The target is an ester cyclase from Dictyobacter, or possibly one domain of it. The site is a face of beta strands with a few adjoining loops, where nonpolar side chains lie among charged and polar ones. The binder is a 72-residue minibinder that lays two helices across this face.

Target sequence: MATREDNMVALQRFDIAVNSGNYAAFNDVVAPNAIDHNPVPGQVSGPDGYRYFFTELHSAFPDAKISVDYTVADDDNIAMAYTLTGTHQGPFMGFAPTGKHVKIHGVEICKFADGKLVERWGSSDQLGLLEQLGLYPAH

Starting binder: HSSDDDDAQRERQYRQARRYLRLAERLLRRIENEHDPNGSEEERREYRDQKRNAEKYIRMIQGKMEELERQA

Co-folded model of the target and the binder:
């Protein structure tokens, strides 16, 4: 039986895997059929989905880093506010690299079972990202 | 005309959305409590962005809850 602390450790291991590029480590902290309710096109379920997403992200933003700013939790869930930073140095969504630096804030809620991520709802600020890259006008 | 299984699924979805709403509201309060209103221009911009994104997420959850209520 996993505890709230075990879930926090799993989240920390996820973040380390993201920031180090060690995506094989997702297999230790993401359940095989974990569902992401806000997937990018082509993202499969489970740890391979996150490998795909962060491979694409780091291809476009090789210095991409995710930092957790705030967390709140109950027994099964962790909600967090996070910051994504990076420099647009590779193709992204069909656009050539712009060289621009981005800082994007987001919110997500992650559900855990047995110390592994099983479900995620997230708000990726894609509009804000495109605005900072100069690819979508602000309104 | 919903079935008993459809009704049970809606009830589970509604309870789950309520848990997420409470968590998102706690997160927003955390963002607000940690904000320094006399901070730098960058800190104030970051607060506005964090708050706006958390509020957007809350509205999304509330919208889902309202949809589930209309289907009941």
């Amino acid at each position: 039986m996993a505890t709230r602390e075990d879930n926090m450790v799993a989240l920390q291991r996820f973040d380390i895997a993201v920031n180090s590029g060690n995506y094989a480590a997702f297999n230790d902290v993401v359940a095989p059929n974990a569902i992401d309710h806000n997937p990018v096109p082509g993202q499969v379920s489970g740890p391979d989905g996150y490998r795909y997403f962060f491979t694409e992200l780091h291809s476009a933003f090789p210095d991409a880093k995710i930092s957790v700013d705030y967390t709140v939790a109950d027994d099964d869930n962790i909600a967090m506010a996070y910051t994504l930073t990076g420099t647009h140095q590779g193709p992204f969504m069909g656009f050539a690299p712009t060289g621009k630096h981005v800082k994007i804030h987001g919110v997500e809620i992650c559900k855990f079972a047995d110390g592994k991520l099983v479900e995620r709802w997230g708000s990726s600020d894609q509009l804000g990202l495109l605005e900072q890259l100069g690819l979508y006008p602000a309104h | 005309h919903s079935s008993d299984d459809d009704d049970a699924q809606r009830e589970r979805q509604y309870r789950q959305a309520r848990r997420y709403l409470r968590l998102a509201e706690r997160l927003l309060r955390r963002i607000e409590n940690e904000h320094d209103p006399n901070g730098s221009e960058e800190e104030r911009r970051e607060y506005r962005d964090q708050k706006r994104n958390a509020e957007k997420y809350i509205r999304m959850i509330q919208g889902k809850m309202e949809e589930l209520e209309r289907q009941a």

Every structure and binding outcome here is computed, not measured. Each design makes one swap in the binder and is compared with the incumbent, the best design so far.

What's the likely effect of p.Arg30Trp? Likely a loss in binding. Arg30, in the binder's first helix, rests on the target's Tyr70 and hydrogen-bonds to the backbone of its Thr71. With tryptophan, the binder has no reliable modelled placement. A rigid ring probably cannot copy the way arginine lies along one residue while reaching for the next.

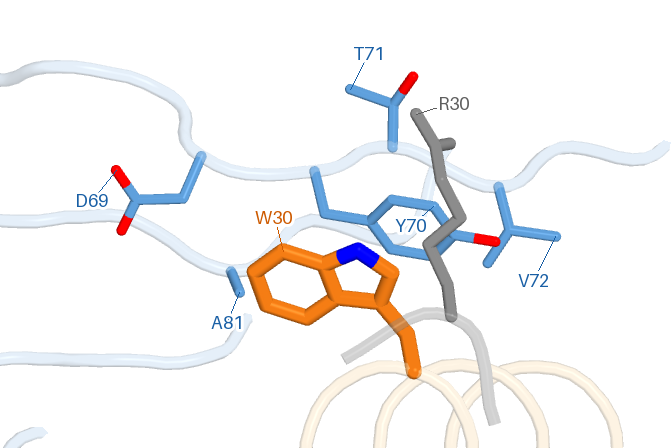
The p.Arg30Trp swap near Tyr70 and Thr71, with the old side chain in gray, the new one in orange and the target's residues in blue. In every panel, a dashed line is a polar contact in that particular model; a bond that most other predictions lack is treated as absent in the text.

Does the p.Asn53Asp variant hold on to the target more tightly? Seemingly not; its predicted grip stays similar. In the second helix, Asn53 sits against the target's Gly106 and hydrogen-bonds to its Ser123. Aspartate only grazes the target from His105 to Val107, which suggests that asparagine's contacts contribute little.

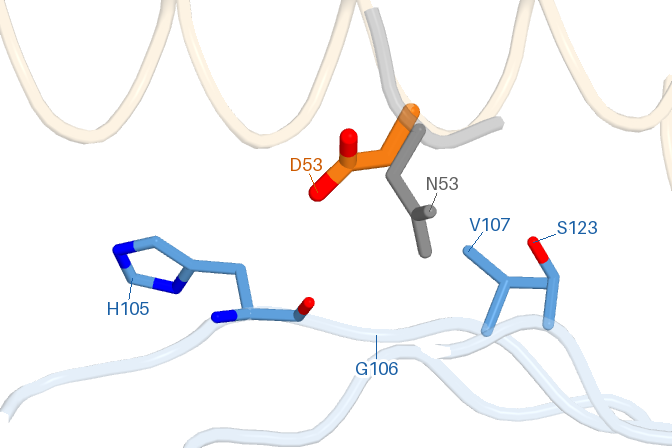
The p.Asn53Asp swap beside the target's His105, Gly106, Val107 and Ser123.

Is p.Leu27Gln favourable or unfavourable for binding? Strongly unfavourable, by prediction. Leu27, in the first helix, nestles among the target's Tyr70, Ala79, Met80, Ala81 and Val107. The glutamine variant cannot be placed with confidence. This patch is largely nonpolar, and an amide buried there would presumably give up water without finding new hydrogen-bond partners.

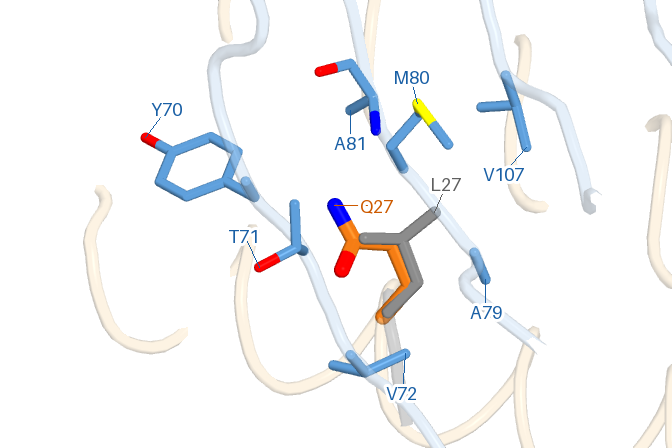
The p.Leu27Gln variant laid onto the earlier design's pose, near the target's Tyr70, Ala79, Met80, Ala81 and Val107.

Verdict on p.Glu46Thr? Neutral in the model. Glu46, in the second helix, forms a salt bridge with the target's Lys103 and leans on its His105. Threonine keeps only the histidine contact, and the binder's Leu27 slips off the target's Ala81. The bridge may be dispensable because the binder's Glu42 also pairs with Lys103.

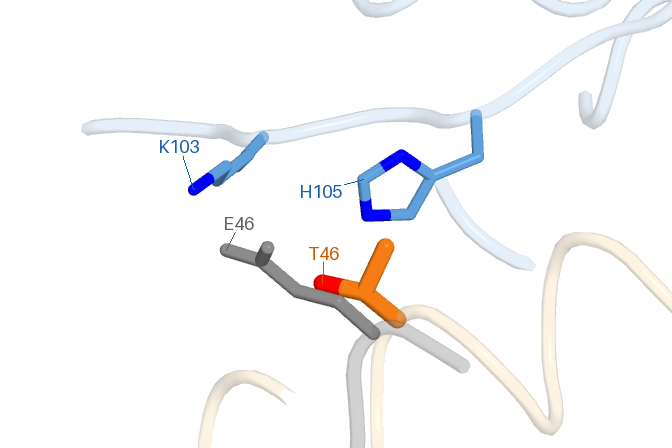
The p.Glu46Thr swap beside the target's Lys103 and His105.

Is the p.Leu23Ile variant going to bind the target worse? No, about equally, the model suggests. Leu23, in the first helix, touches the target's Val72, Ala73, Asp74, Asn77 and Ile109. Isoleucine trades Asp74 for Ile78 and Ala79. Nearby, the binder's Tyr20 gains a hydrogen bond to the target's Glu119, and its Leu27 and Arg30 meet the target's Val72, though Leu27 leaves Ala81. Either branched, greasy side chain seems to suit this spot.

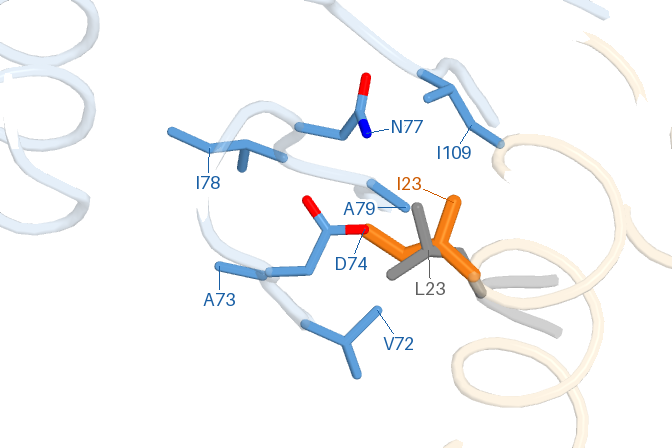
The p.Leu23Ile swap among the target's Val72, Ala73, Asn77, Ile78, Ala79 and Ile109.

What's the likely effect of p.Glu46Asn? Likely no real change. Asparagine replaces the salt bridge to the target's Lys103 with a hydrogen bond and stays against its His105, while the binder's Tyr20 picks up the target's Asn77. As with threonine, position 46 appears to manage without a charge.

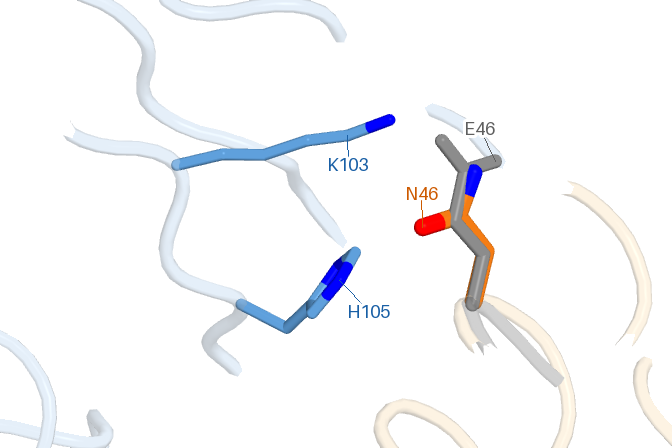
The p.Glu46Asn swap next to the target's Lys103 and His105.

Does the p.Arg26Phe variant hold on to the target more tightly? Seemingly not; its predicted grip loosens. Arg26, in the first helix, lies over the target's Val72 and donates a hydrogen bond to the backbone of its Ala73. Phenylalanine leaves the binder's position uncertain. Its ring could cover a valine, but has no donor to offer the backbone, which may be what counts.

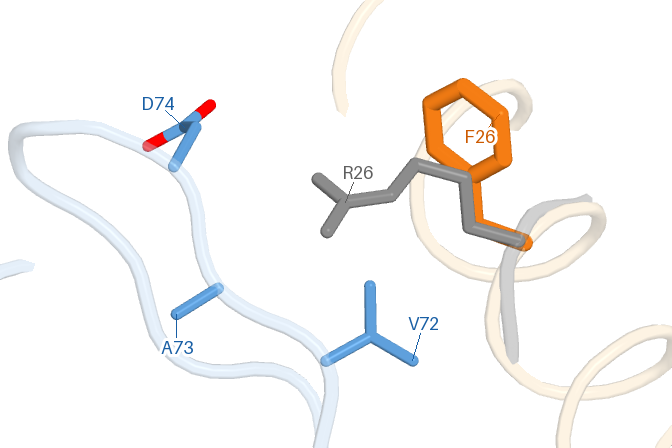
The p.Arg26Phe swap near the target's Val72, Ala73 and Asp74.

Is p.Arg19Asp favourable or unfavourable for binding? It is predicted to be unfavourable. Arg19, in the first helix, makes salt bridges with Asp74 and Asp76 on a target loop. With aspartate, no dependable pose emerges. Putting a negative charge beside an acidic loop probably turns attraction into repulsion.

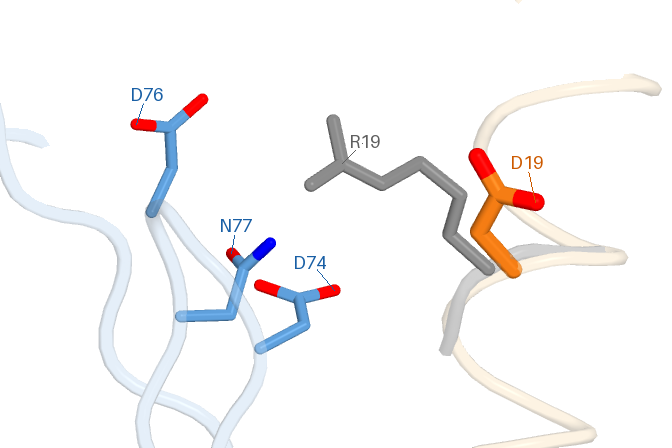
The p.Arg19Asp swap facing the target's Asp74 and Asp76.

Verdict on p.Arg19Phe? Detrimental, according to the prediction. The arginine that pairs with the target's Asp74 and Asp76 is again gone, and the pose is again doubtful. Since phenylalanine is uncharged, losing the attraction seems enough to hurt, even without repulsion.

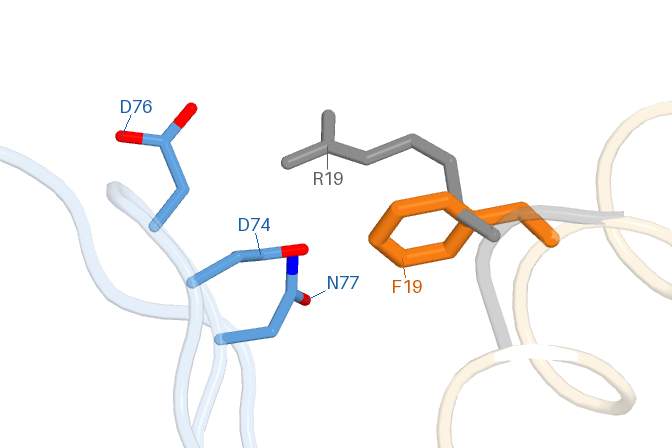
The p.Arg19Phe swap by the target's Asp74, Asp76 and Asn77.

Is the p.Tyr57Arg variant going to bind the target worse? Yes, far worse in the model. Tyr57, in the second helix, covers the target's Val107, Ile109, Trp121, Gly122 and Ser123, and hydrogen-bonds to the Trp121 backbone. The arginine variant finds no convincing way to sit. The likely cost is forcing a charged group onto a mostly hydrophobic surface.

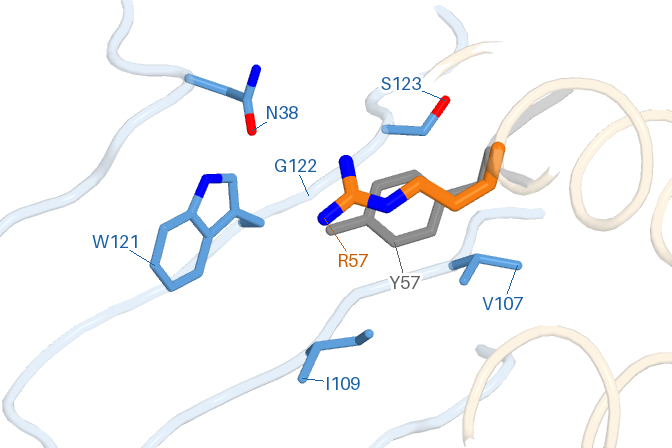
The p.Tyr57Arg variant laid onto the earlier design's pose, near the target's Val107, Ile109 and Trp121.

What's the likely effect of p.Arg26Asn? Likely a loss in binding, and the model cannot settle the binder's position. Asparagine can donate hydrogen bonds, but is probably too short to span the target's Val72 and reach its Ala73 backbone as arginine does. Together with phenylalanine, this suggests that position 26 needs both length and a polar tip.

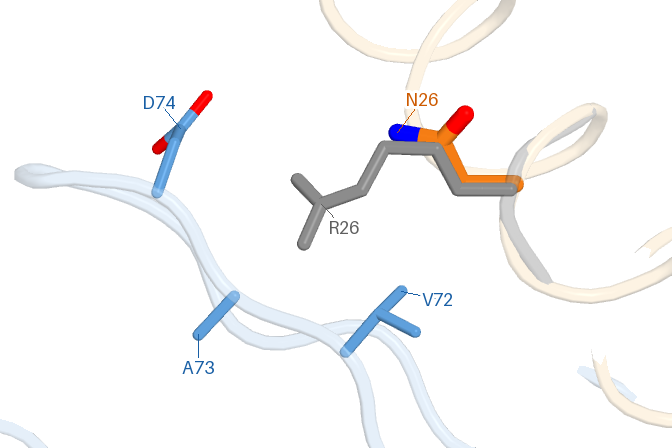
The p.Arg26Asn swap beside the target's Val72 and Ala73.

Does the p.Arg19Lys variant hold on to the target more tightly? Seemingly not; the computed grip is much the same. Lysine keeps the salt bridge to the target's Asp76 and lets go of its Asp74. Set beside aspartate and phenylalanine, this points to positive charge as the requirement, with the exact pairing less important.

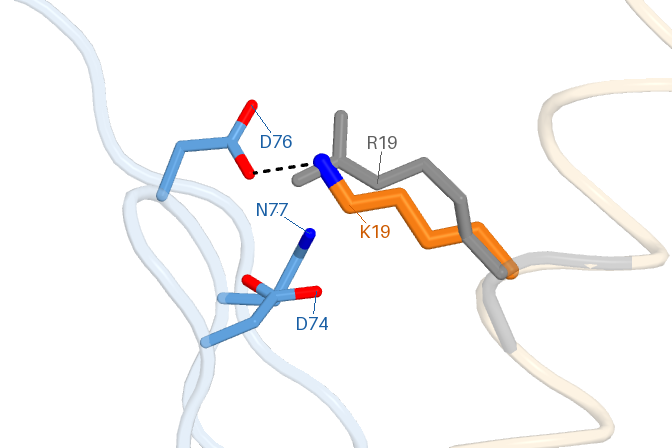
The p.Arg19Lys swap opposite the target's Asp74 and Asp76.

Is p.Lys56Gln favourable or unfavourable for binding? Favourable, by prediction. Lys56, in the second helix, only brushes the target's Ser123, and glutamine makes no lasting contact with the target at all. The contacts don't explain the gain. This design replaces the starting binder as the incumbent, and Gln56 is carried forward.

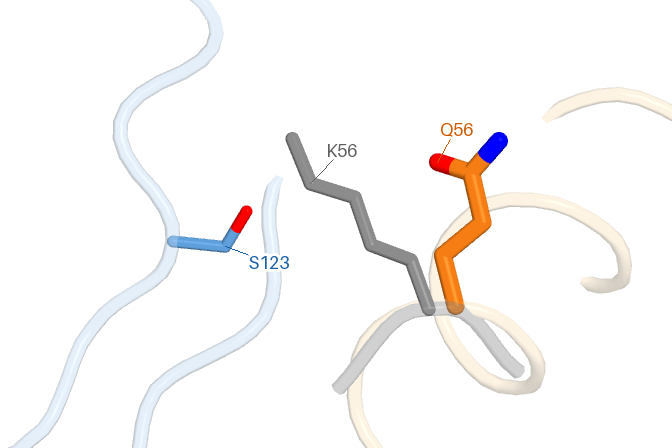
The p.Lys56Gln swap near the target's Ser123.

Verdict on p.Asn53Gln? Beneficial in the model. In the incumbent, Asn53 rests on the target's Gly106, whereas glutamine reaches its His105 and Asp125. Glutamine carries the same amide on a chain one carbon longer. Aspartate, which is no longer than asparagine, made no real difference earlier, so the extra reach is a plausible cause. Gln53 joins Gln56 in the new incumbent.

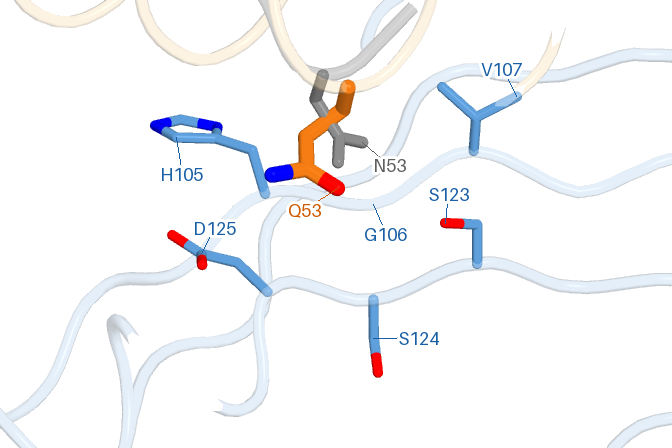
The p.Asn53Gln swap among the target's His105, Gly106 and Asp125.

Is the p.Tyr57Leu variant going to bind the target worse? No, it is predicted to bind far better. Leucine keeps tyrosine's contacts with the target's Val107, Ile109 and Trp121, trades Ser123 for Gly122, and gives up the backbone hydrogen bond. The first helix gains too: the binder's Gln16 hydrogen-bonds to the target's Asn77, and its Tyr20 meets the target's Lys111 and Glu119. Meanwhile, the binder's Leu27 and Gln53 lose the target's Ala81 and His105, respectively.

A compact, nonpolar side chain may fit this patch better than bulky tyrosine or charged arginine, letting the whole binder settle differently. The incumbent now carries Leu57 as well.

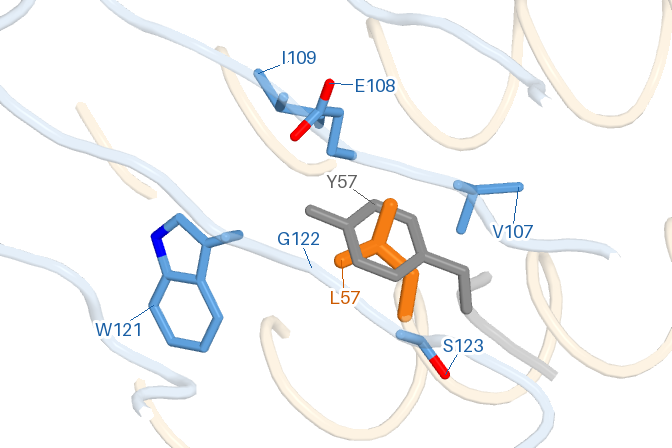
The p.Tyr57Leu swap against the target's Val107, Ile109, Trp121 and Gly122.

What's the likely effect of p.Gln50Arg? Likely no real change. Gln50, in the second helix, hydrogen-bonds to the target's Asp69 and touches its His105. Arginine turns that bond into a salt bridge, keeps His105 and adds Tyr70, while the binder's Leu27 loses the target's Val72. The new charge pair may just replace an already adequate polar contact, and the incumbent stays.

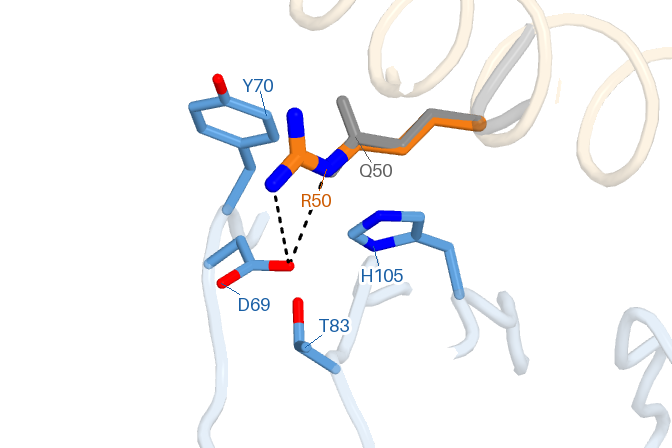
The p.Gln50Arg swap near the target's Asp69, Tyr70 and His105.

Does the p.Ala54His variant hold on to the target more tightly? Seemingly not; it is expected to loosen. Ala54, in the second helix, just skims the target's Val107, and histidine presses against it. The binder's Leu27 shifts from Val107 to the target's Thr71 and Ala81, and its Gln50 gains a hydrogen bond to the target's His105. However, the binder's Leu23 loses the target's Ile109, and its Glu42 loses the bridge to the target's Lys103. The larger ring apparently crowds out packing that was already working.

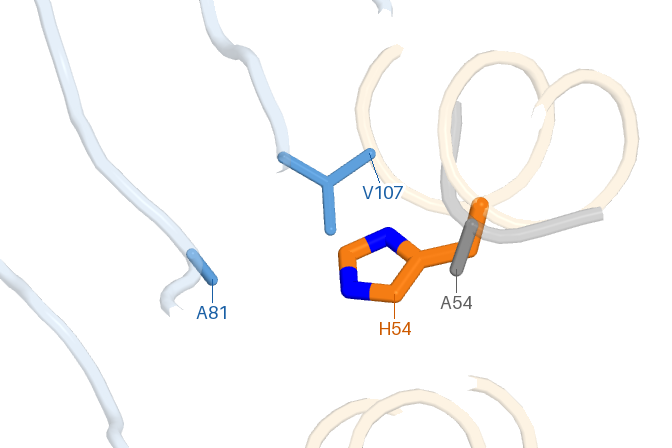
The p.Ala54His swap beside the target's Ala81 and Val107.

Is p.Arg52Trp favourable or unfavourable for binding? Neither; it looks neutral in the model. Arg52, in the second helix, forms a salt bridge with the target's Asp125. Tryptophan finds no steady partner, and the binder's Gln53 comes off the target's Gly106. The bridge seems to add little, perhaps because water competes for both charges.

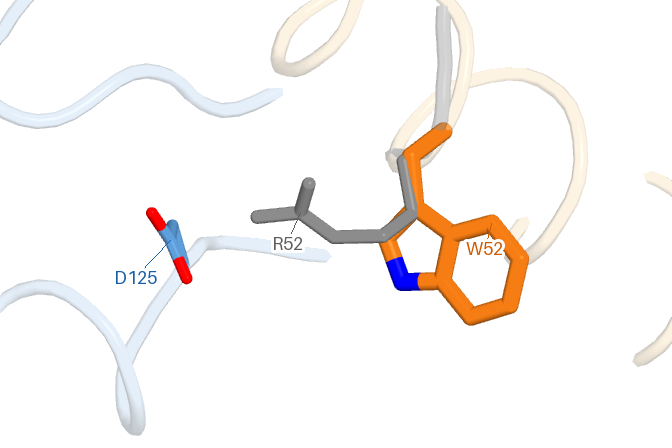
The p.Arg52Trp swap near the target's Asp125.

The best design overall combines p.Lys56Gln, p.Asn53Gln and p.Tyr57Leu. It has a confidently modelled interface and is predicted to bind far better than the starting binder.

Final binder: HSSDDDDAQRERQYRQARRYLRLAERLLRRIENEHDPNGSEEERREYRDQKRQAEQLIRMIQGKMEELERQA

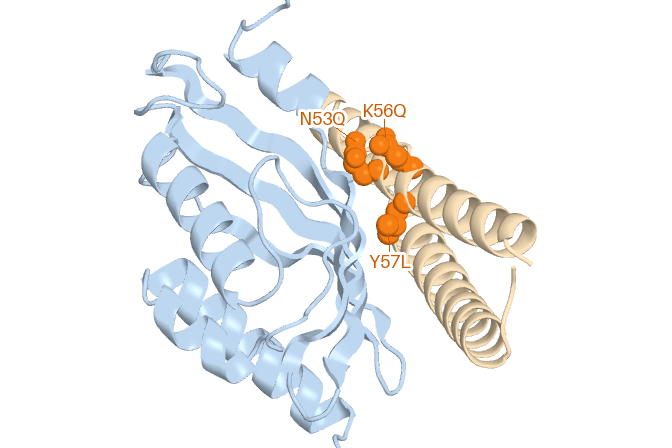
The final complex, with the target in pale blue, the binder in pale orange and the side chains that differ from the start as orange spheres.

So what does this target want from a binder? The predictions favour a nonpolar core: leucine or isoleucine at binder position 23, leucine at 27 and, for the largest gain, leucine at 57, over the target's Val107, Ile109 and Trp121. Around that core they favour a positive charge at 19, facing the target's acidic loop, and arginines at 26 and 30 that reach its backbone. Glutamine is preferred at 53, where in the final model it hydrogen-bonds to the target's Ser123 and Ser124 backbone, and at 56, for reasons that remain unclear.

Binder positions 46, 50 and 52 look tolerant, since making or breaking their salt bridges changes little. The predictions argue against a polar side chain at 27, a charged one at 57, extra bulk at 54, losing the positive charge at 19, and trading the arginines at 26 and 30 for aromatic rings or, at 26, a short amide.